Fitting a minibinder to a Nocardia WXG100 protein

The starting design is a 65-residue minibinder that lays two helices along a largely helical target, a WXG100 family type VII secretion protein from Nocardia. All structures here are computed, and every gain or loss in binding is a prediction that no experiment has checked.

Target sequence: MTKPVKIEVTGLRASAAKFEDVADKTKHLLDTLKSTTGSKGEAWGNDKSGKKFADGEKGYKKNRDSIFESIAKVAEVFEANARNLRDSAKLYEENEQEMADNLRPRAKRMVSLMRQTQPDRMERG

Starting binder sequence: SDALKEFMEFIIEALKSAVKNNSNTKLIKKLFKAAKAFFDTVAPVLDDDDVEKFSKALSEIEKEL

Co-folded model of the target and the binder:
Amino acid sequence: MTKPVKIEVTGLRASAAKFEDVADKTKHLLDTLKSTTGSKGEAWGNDKSGKKFADGEKGYKKNRDSIFESIAKVAEVFEANARNLRDSAKLYEENEQEMADNLRPRAKRMVSLMRQTQPDRMERG
Amino acid sequence: SDALKEFMEFIIEALKSAVKNNSNTKLIKKLFKAAKAFFDTVAPVLDDDDVEKFSKALSEIEKEL
Repeated sequence: MTKPVKIEVTGLRASAAKFEDVADKTKHLLDTLKSTTGSKGEAWGNDKSGKKFADGEKGYKKNRDSIFESIAKVAEVFEANARNLRDSAKLYEENEQEMADNLRPRAKRMVSLMRQTQPDRMERG
Repeated sequence: SDALKEFMEFIIEALKSAVKNNSNTKLIKKLFKAAKAFFDTVAPVLDDDDVEKFSKALSEIEKEL
């Protein structure tokens, strides 16, 4: 069973808003990670993975820069796909509008066509 | 690690909400892929227990897509 179009649009827009927030938070996280990486790495954590990442001699700097770039790209992907949800909601509304317009104008055109096809009855009379 | 862990939890809850609120989950699949890419990017700096927990949570969400 398909949900009504209003419910589908509401769900898409709610999810879009949520993931716009996720994208913004991802960008903020990235800024925080960049600002603390040169000092202590507290945003990375002080457990085994975070300390190795912050202190590492094992390709850490290249891995760090690659991770920063990947996080930036992921933030853009979150934002782009939140936009896709909004675009999809708009498409659902446009399709509903087109179906309603096709039904209503078709009925009006049939009435208008019937008026156009009656001109000769007065001549027969 | 706590900031990354909390943010990953936030993303997972956003995905669960999106799956719950939308009957057509194909549109959510692209957001899932972005969340998976973020998880894969930050997994090296997470504890092994957290990696397993988040991997399982993402796998469960994927089943709904």

The binder's first helix runs along target Phe19, Val22, Lys25 and Leu29. Its second covers target Ile71, Val74, Phe78 and Leu85, and the loop between them meets target Glu8, Gly11, Leu12 and Ser15. Each round makes replacements in the working design, the best one found so far.

What happens with Ile28Glu, at a second-helix position that rests against target Leu85? The replacement is predicted to impair binding severely and is dropped. No reliable bound arrangement emerges, so the new contacts are unknown. A likely cause is the cost of pressing a charged group against a nonpolar side chain.

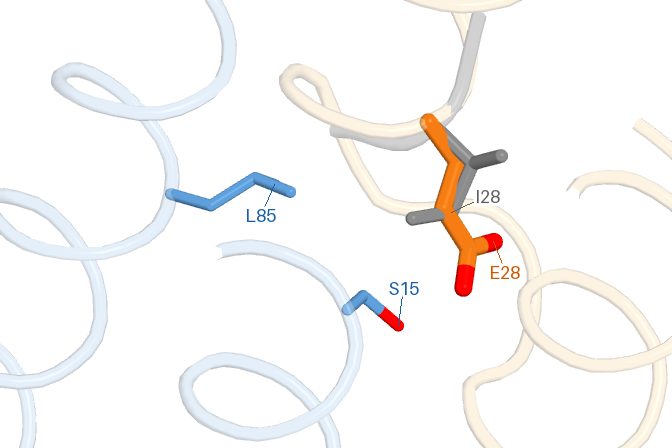
Ile28Glu is overlaid on the earlier design's pose near target Ser15 and Leu85, with the old side chain gray, the new one orange and target residues blue. Only one of the repeated predictions is pictured each time, with dashes for its possible hydrogen bonds; the description keeps to bonds found in a majority of the models.

How do Phe7Tyr and Phe38Trp fare together? Binder Phe7 touches target Val22, Lys25, Thr26 and Leu29, while binder Phe38 touches target Leu29, Ile71 and Val74. The pair is predicted to impair binding greatly and is discarded. The variant cannot be placed with confidence. The larger side chains may crowd the space around target Leu29, though neither can be blamed alone.

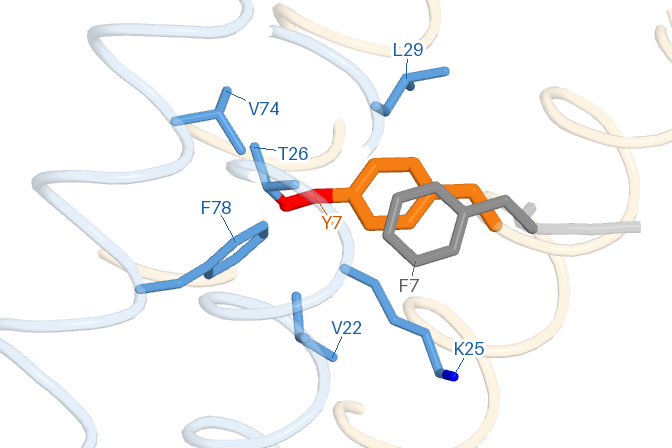
Phe7Tyr is shown with target Val22, Lys25, Thr26 and Leu29.

What does Ile11Gln do, where the first helix meets target Phe78? It is predicted to impair binding sharply, so isoleucine stays. The modelled complex is too uncertain to read, but a polar amide would probably lack hydrogen-bond partners in this oily patch.

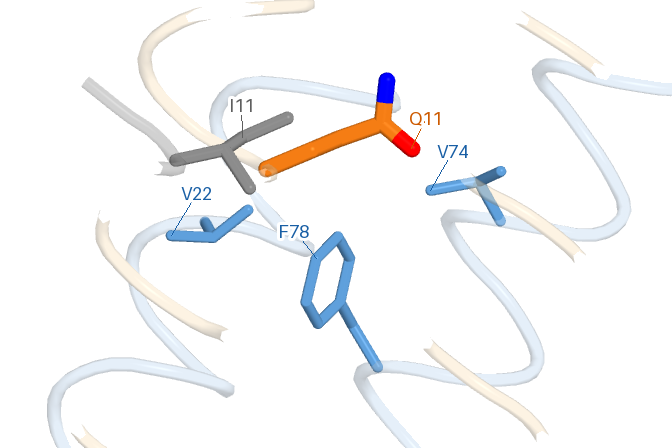
Ile11Gln appears beside target Val22, Val74 and Phe78.

What about Thr41Ile, where the second helix lies against target Ile67 and Ser70? This replacement is predicted to improve binding greatly and enters the working design. Isoleucine contacts target Ser70 and Ile71, while binder Ile11 shifts from target Phe78 to target Val22. Exchanging a hydroxyl for more hydrocarbon plausibly extends the nonpolar interface.

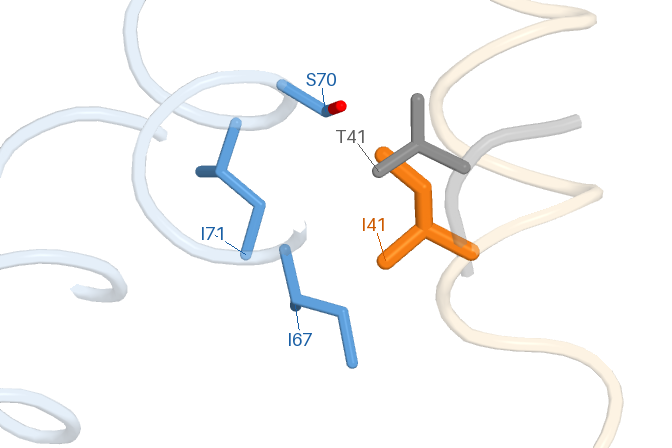
Thr41Ile is shown with target Ile67, Ser70 and Ile71.

How does Phe7Leu turn out, with the ring now lying on target Val22, Lys25 and Thr26? It is predicted to improve binding and is carried forward. Leucine keeps target Lys25 and Thr26, and binder Ile11 regains target Phe78. A smaller nonpolar side chain may let the first helix settle more comfortably.

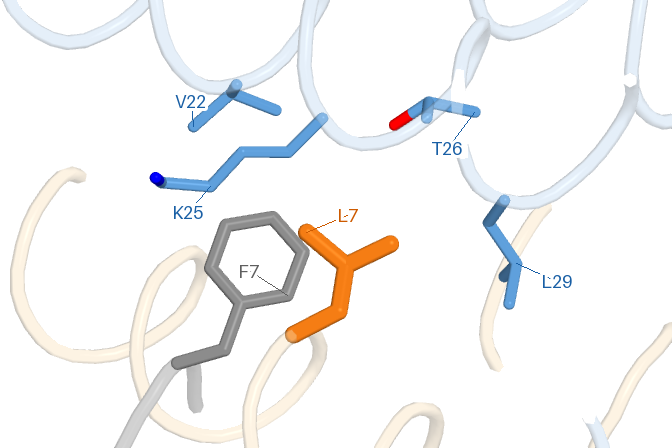
Phe7Leu appears among target Val22, Lys25, Thr26 and Leu29.

What comes of combining Phe10Leu with Ala34Ser? On the first helix, Phe10 covers target Asp21, Val22 and Lys25; on the second, Ala34 faces target Val77 and Phe78. Predicted to impair binding heavily, the pair is set aside. Leucine loses target Asp21, and serine keeps alanine's neighbors. Contacts appear around the binder's loop, but binder Lys30 and Ala35 leave target Asn81 and Phe78, respectively. Either the lost ring or a hydroxyl in a tight nonpolar spot could be responsible.

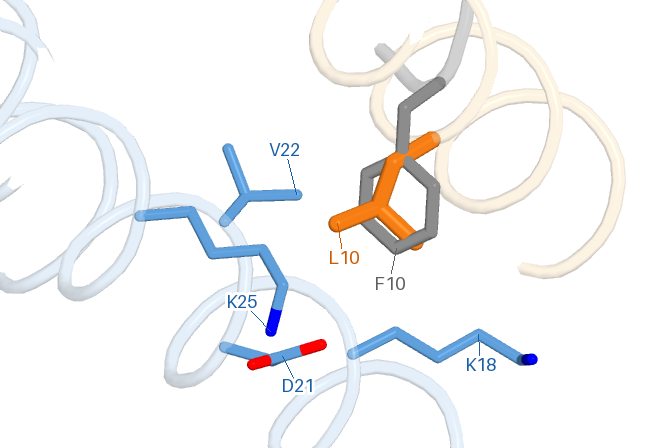
Phe10Leu is shown with target Lys18, Asp21, Val22 and Lys25.

What follows from Ile41Ser, given that isoleucine touches target Ser70 and Ile71? The change is predicted to impair binding and is not kept. Serine forms a hydrogen bond with target Ser70, and binder Phe38 picks up target Ser70 and Ile71, but binder Ala34 and Ala35 lose target Phe78. The hydrogen bond apparently cannot repay the lost nonpolar packing.

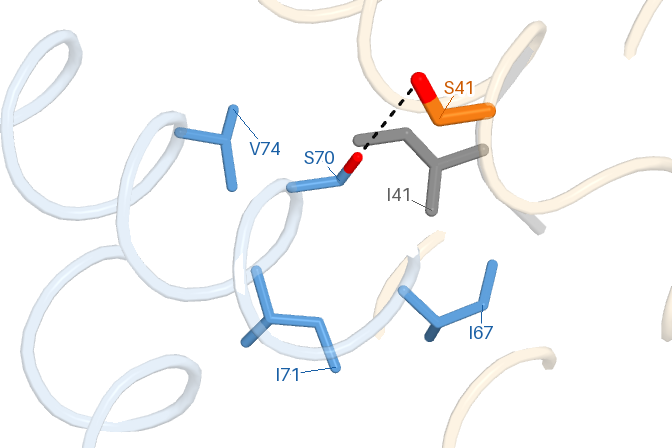
Ile41Ser appears beside target Ile67, Ser70, Ile71 and Val74.

And what of Ile41Glu with Leu46Thr? Binder Ile41 sits on target Ser70 and Ile71, whereas binder Leu46, in a loop, has no lasting target contact. Together they are predicted to impair binding, and the working design stands. Glutamate retains only target Ser70, threonine stays unengaged, and contacts with target Leu29, Phe78 and Asn81 are lost elsewhere. A charge beside target Ile71 is a plausible cause, although the loop change may contribute.

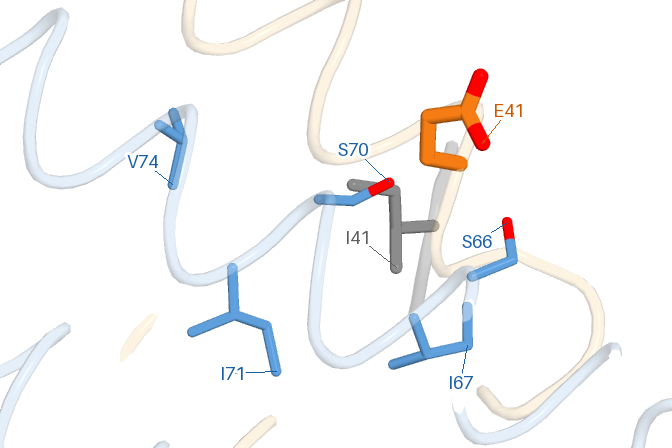
Ile41Glu is shown with target Ile67, Ser70 and Ile71.

What is the effect of Asn21Ser, at the end of the first helix, where asparagine only grazes target Lys3 and Gly11? Predicted binding is essentially unchanged, so asparagine remains. Serine brushes the same residues and target Ser15, suggesting that neither side chain contributes much.

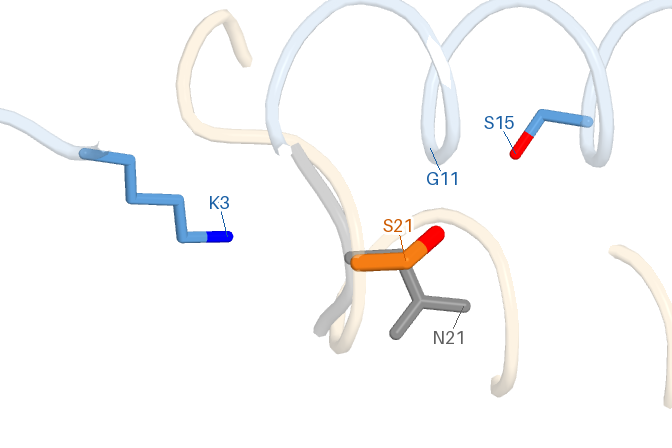
Asn21Ser appears near target Lys3, Gly11 and Ser15.

How does a round with Leu7Asn and Leu31Met go? Binder Leu7 touches target Lys25 and Thr26, and Leu31 on the second helix nestles among target Phe19, Phe78, Asn81 and Leu85. The combination is predicted to impair binding and is dropped. Asparagine hydrogen-bonds to target Thr26 and touches target Leu29, methionine trades target Leu85 for Ala82, and binder Ala35 loses target Phe78. Added polarity at one site or altered shape at the other could explain the result.

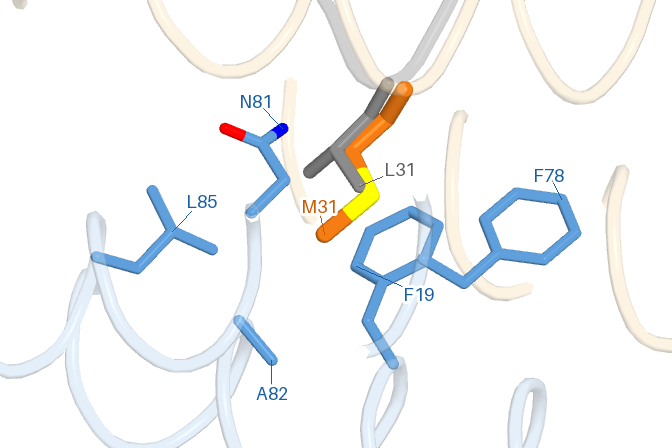
Leu31Met is shown among target Phe19, Phe78, Asn81, Ala82 and Leu85.

What does Val45Glu do at the end of the second helix, where valine leans on target Trp44? It is predicted to leave binding about the same and is not adopted. Glutamate still touches that tryptophan, perhaps with its charge pointing into water at the edge of the interface.

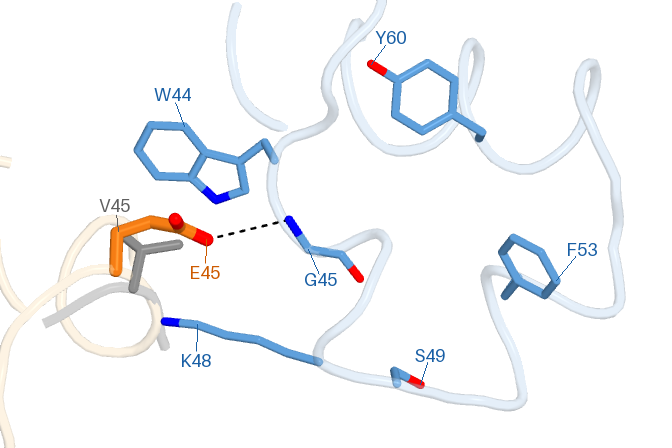
Val45Glu appears with target Trp44, Lys48, Ser49 and Phe53.

What happens when Asn22Val accompanies Leu27Phe? In the binder's loop, Asn22 hydrogen-bonds to target Ser15 and the backbone of target Leu12, while Leu27 on the second helix touches target Leu85. The pair is predicted to improve binding, and both join the working design. Valine lies against target Gly11 and Leu12, and phenylalanine spans target Asn84 and Leu85. Binder Ser23 and Asn24 gain backbone hydrogen bonds to target Glu8, and binder Ile28 regains target Leu85. Broader nonpolar contact and a resettled loop may outweigh the lost hydrogen bonds, but the credit cannot be divided.

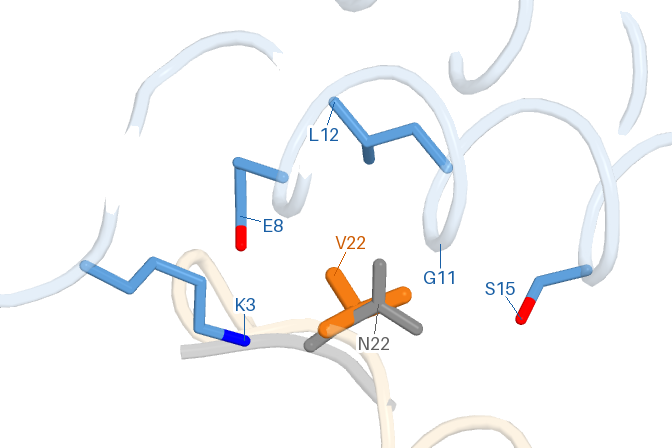
Asn22Val is shown with target Glu8, Gly11, Leu12 and Ser15.

Where do Phe10Ala and Val45Leu lead? Binder Phe10 covers target Asp21, Val22 and Lys25, and binder Val45 meets target Ala43 and Trp44. Little change in binding is predicted, and neither is kept. Alanine only skims target Val22, leucine holds target Trp44, and some contacts elsewhere loosen. The ring seems dispensable unless the leucine compensates, which casts suspicion on Ala34Ser in the earlier pairing with Phe10Leu.

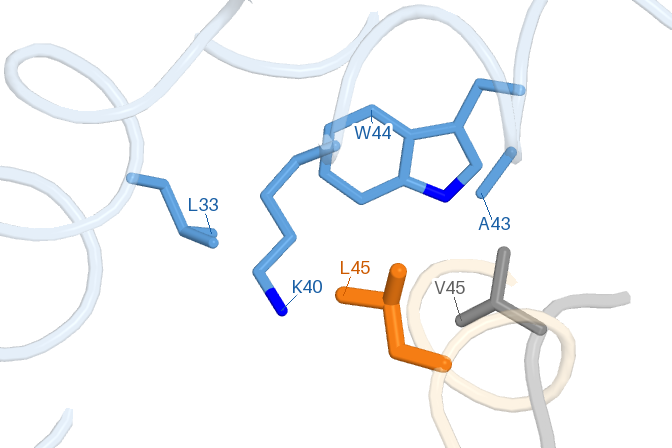
Val45Leu appears beside target Leu33, Lys40, Ala43 and Trp44.

How do Ala18Ile and Ala37Ser fare? Binder Ala18 lightly touches target Ser15 and Phe19, and binder Ala37 just reaches target Val74. These replacements are predicted to impair binding, so both alanines stay. Isoleucine presses against target Ser15, Phe19 and Leu85, and serine remains marginal, while the binder's loop loses contacts with target Lys3, Glu8 and Gly11. The added bulk may prop the loop away, though serine's share is unknown.

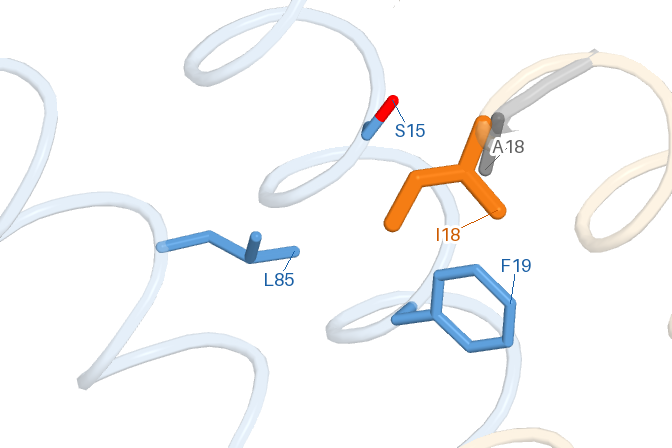
Ala18Ile is shown with target Ser15, Phe19 and Leu85.

What about Leu31Ile with Ala37Val? The leucine sits among target Phe19, Phe78, Asn81 and Leu85, and the alanine grazes target Val74. Binding is predicted to stay roughly level, and the working design is unchanged. Isoleucine loses target Leu85, valine makes fuller contact with target Val74, and binder Ala18 settles onto target Phe19. Both replacements may be tolerated, or their effects may cancel.

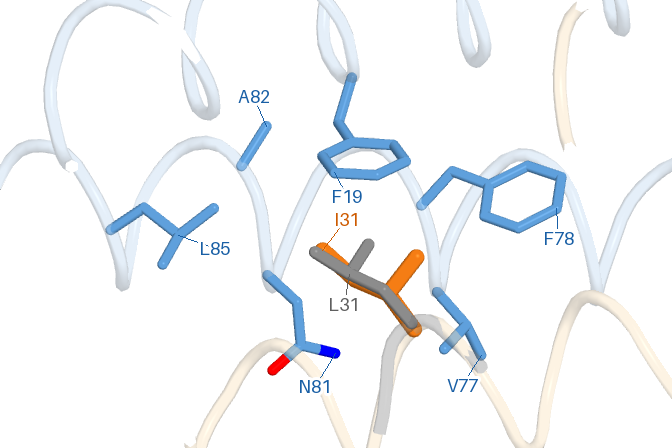
Leu31Ile appears among target Phe19, Phe78, Asn81 and Leu85.

What does Leu31Ala do by itself in that pocket of target Phe19, Phe78, Asn81 and Leu85? It is predicted to impair binding severely, and leucine is retained. Alanine reaches only the phenylalanines, and despite some new contacts along the helices, the binder's loop loses contacts with target Lys3 and Gly11. A methyl group probably leaves the pocket underfilled.

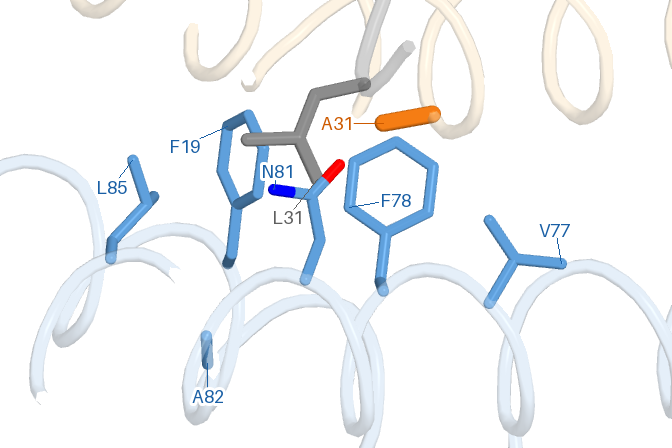
Leu31Ala is shown with target Phe19, Phe78, Asn81 and Leu85.

The best design overall carries Phe7Leu, Asn22Val, Leu27Phe and Thr41Ile. Together they are predicted to improve binding greatly over the start, and the interface is modelled with confidence.

Final binder sequence: SDALKELMEFIIEALKSAVKNVSNTKFIKKLFKAAKAFFDIVAPVLDDDDVEKFSKALSEIEKEL

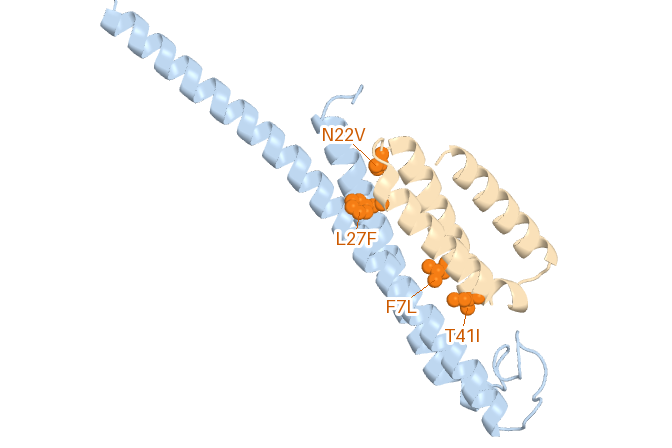
The whole final complex has the target in pale blue and the binder in pale orange, with side chains that differ from the start as orange spheres.

For this target, the predictions favor a continuous nonpolar face with side chains sized to fit. At its center, binder position 31 needs something of leucine's size between target Phe19, Phe78 and Leu85, supported by isoleucines at binder positions 11 and 28. Binder position 41 prefers isoleucine to threonine or serine beside target Ile71, and position 7 prefers leucine to phenylalanine. Binder Val22 and Phe27 are favored as a pair, with the loop backbone hydrogen-bonded to target Glu8. Binder positions 21 and 45, and possibly 10, allow more freedom.

The predictions argue most clearly against glutamate at binder position 28, a polar side chain at 11 or 41, and shrinking 31 to alanine. With less certainty, because these replacements come in pairs, they also discourage larger aromatics at binder positions 7 and 38, a hydroxyl at 34 and extra bulk at 18.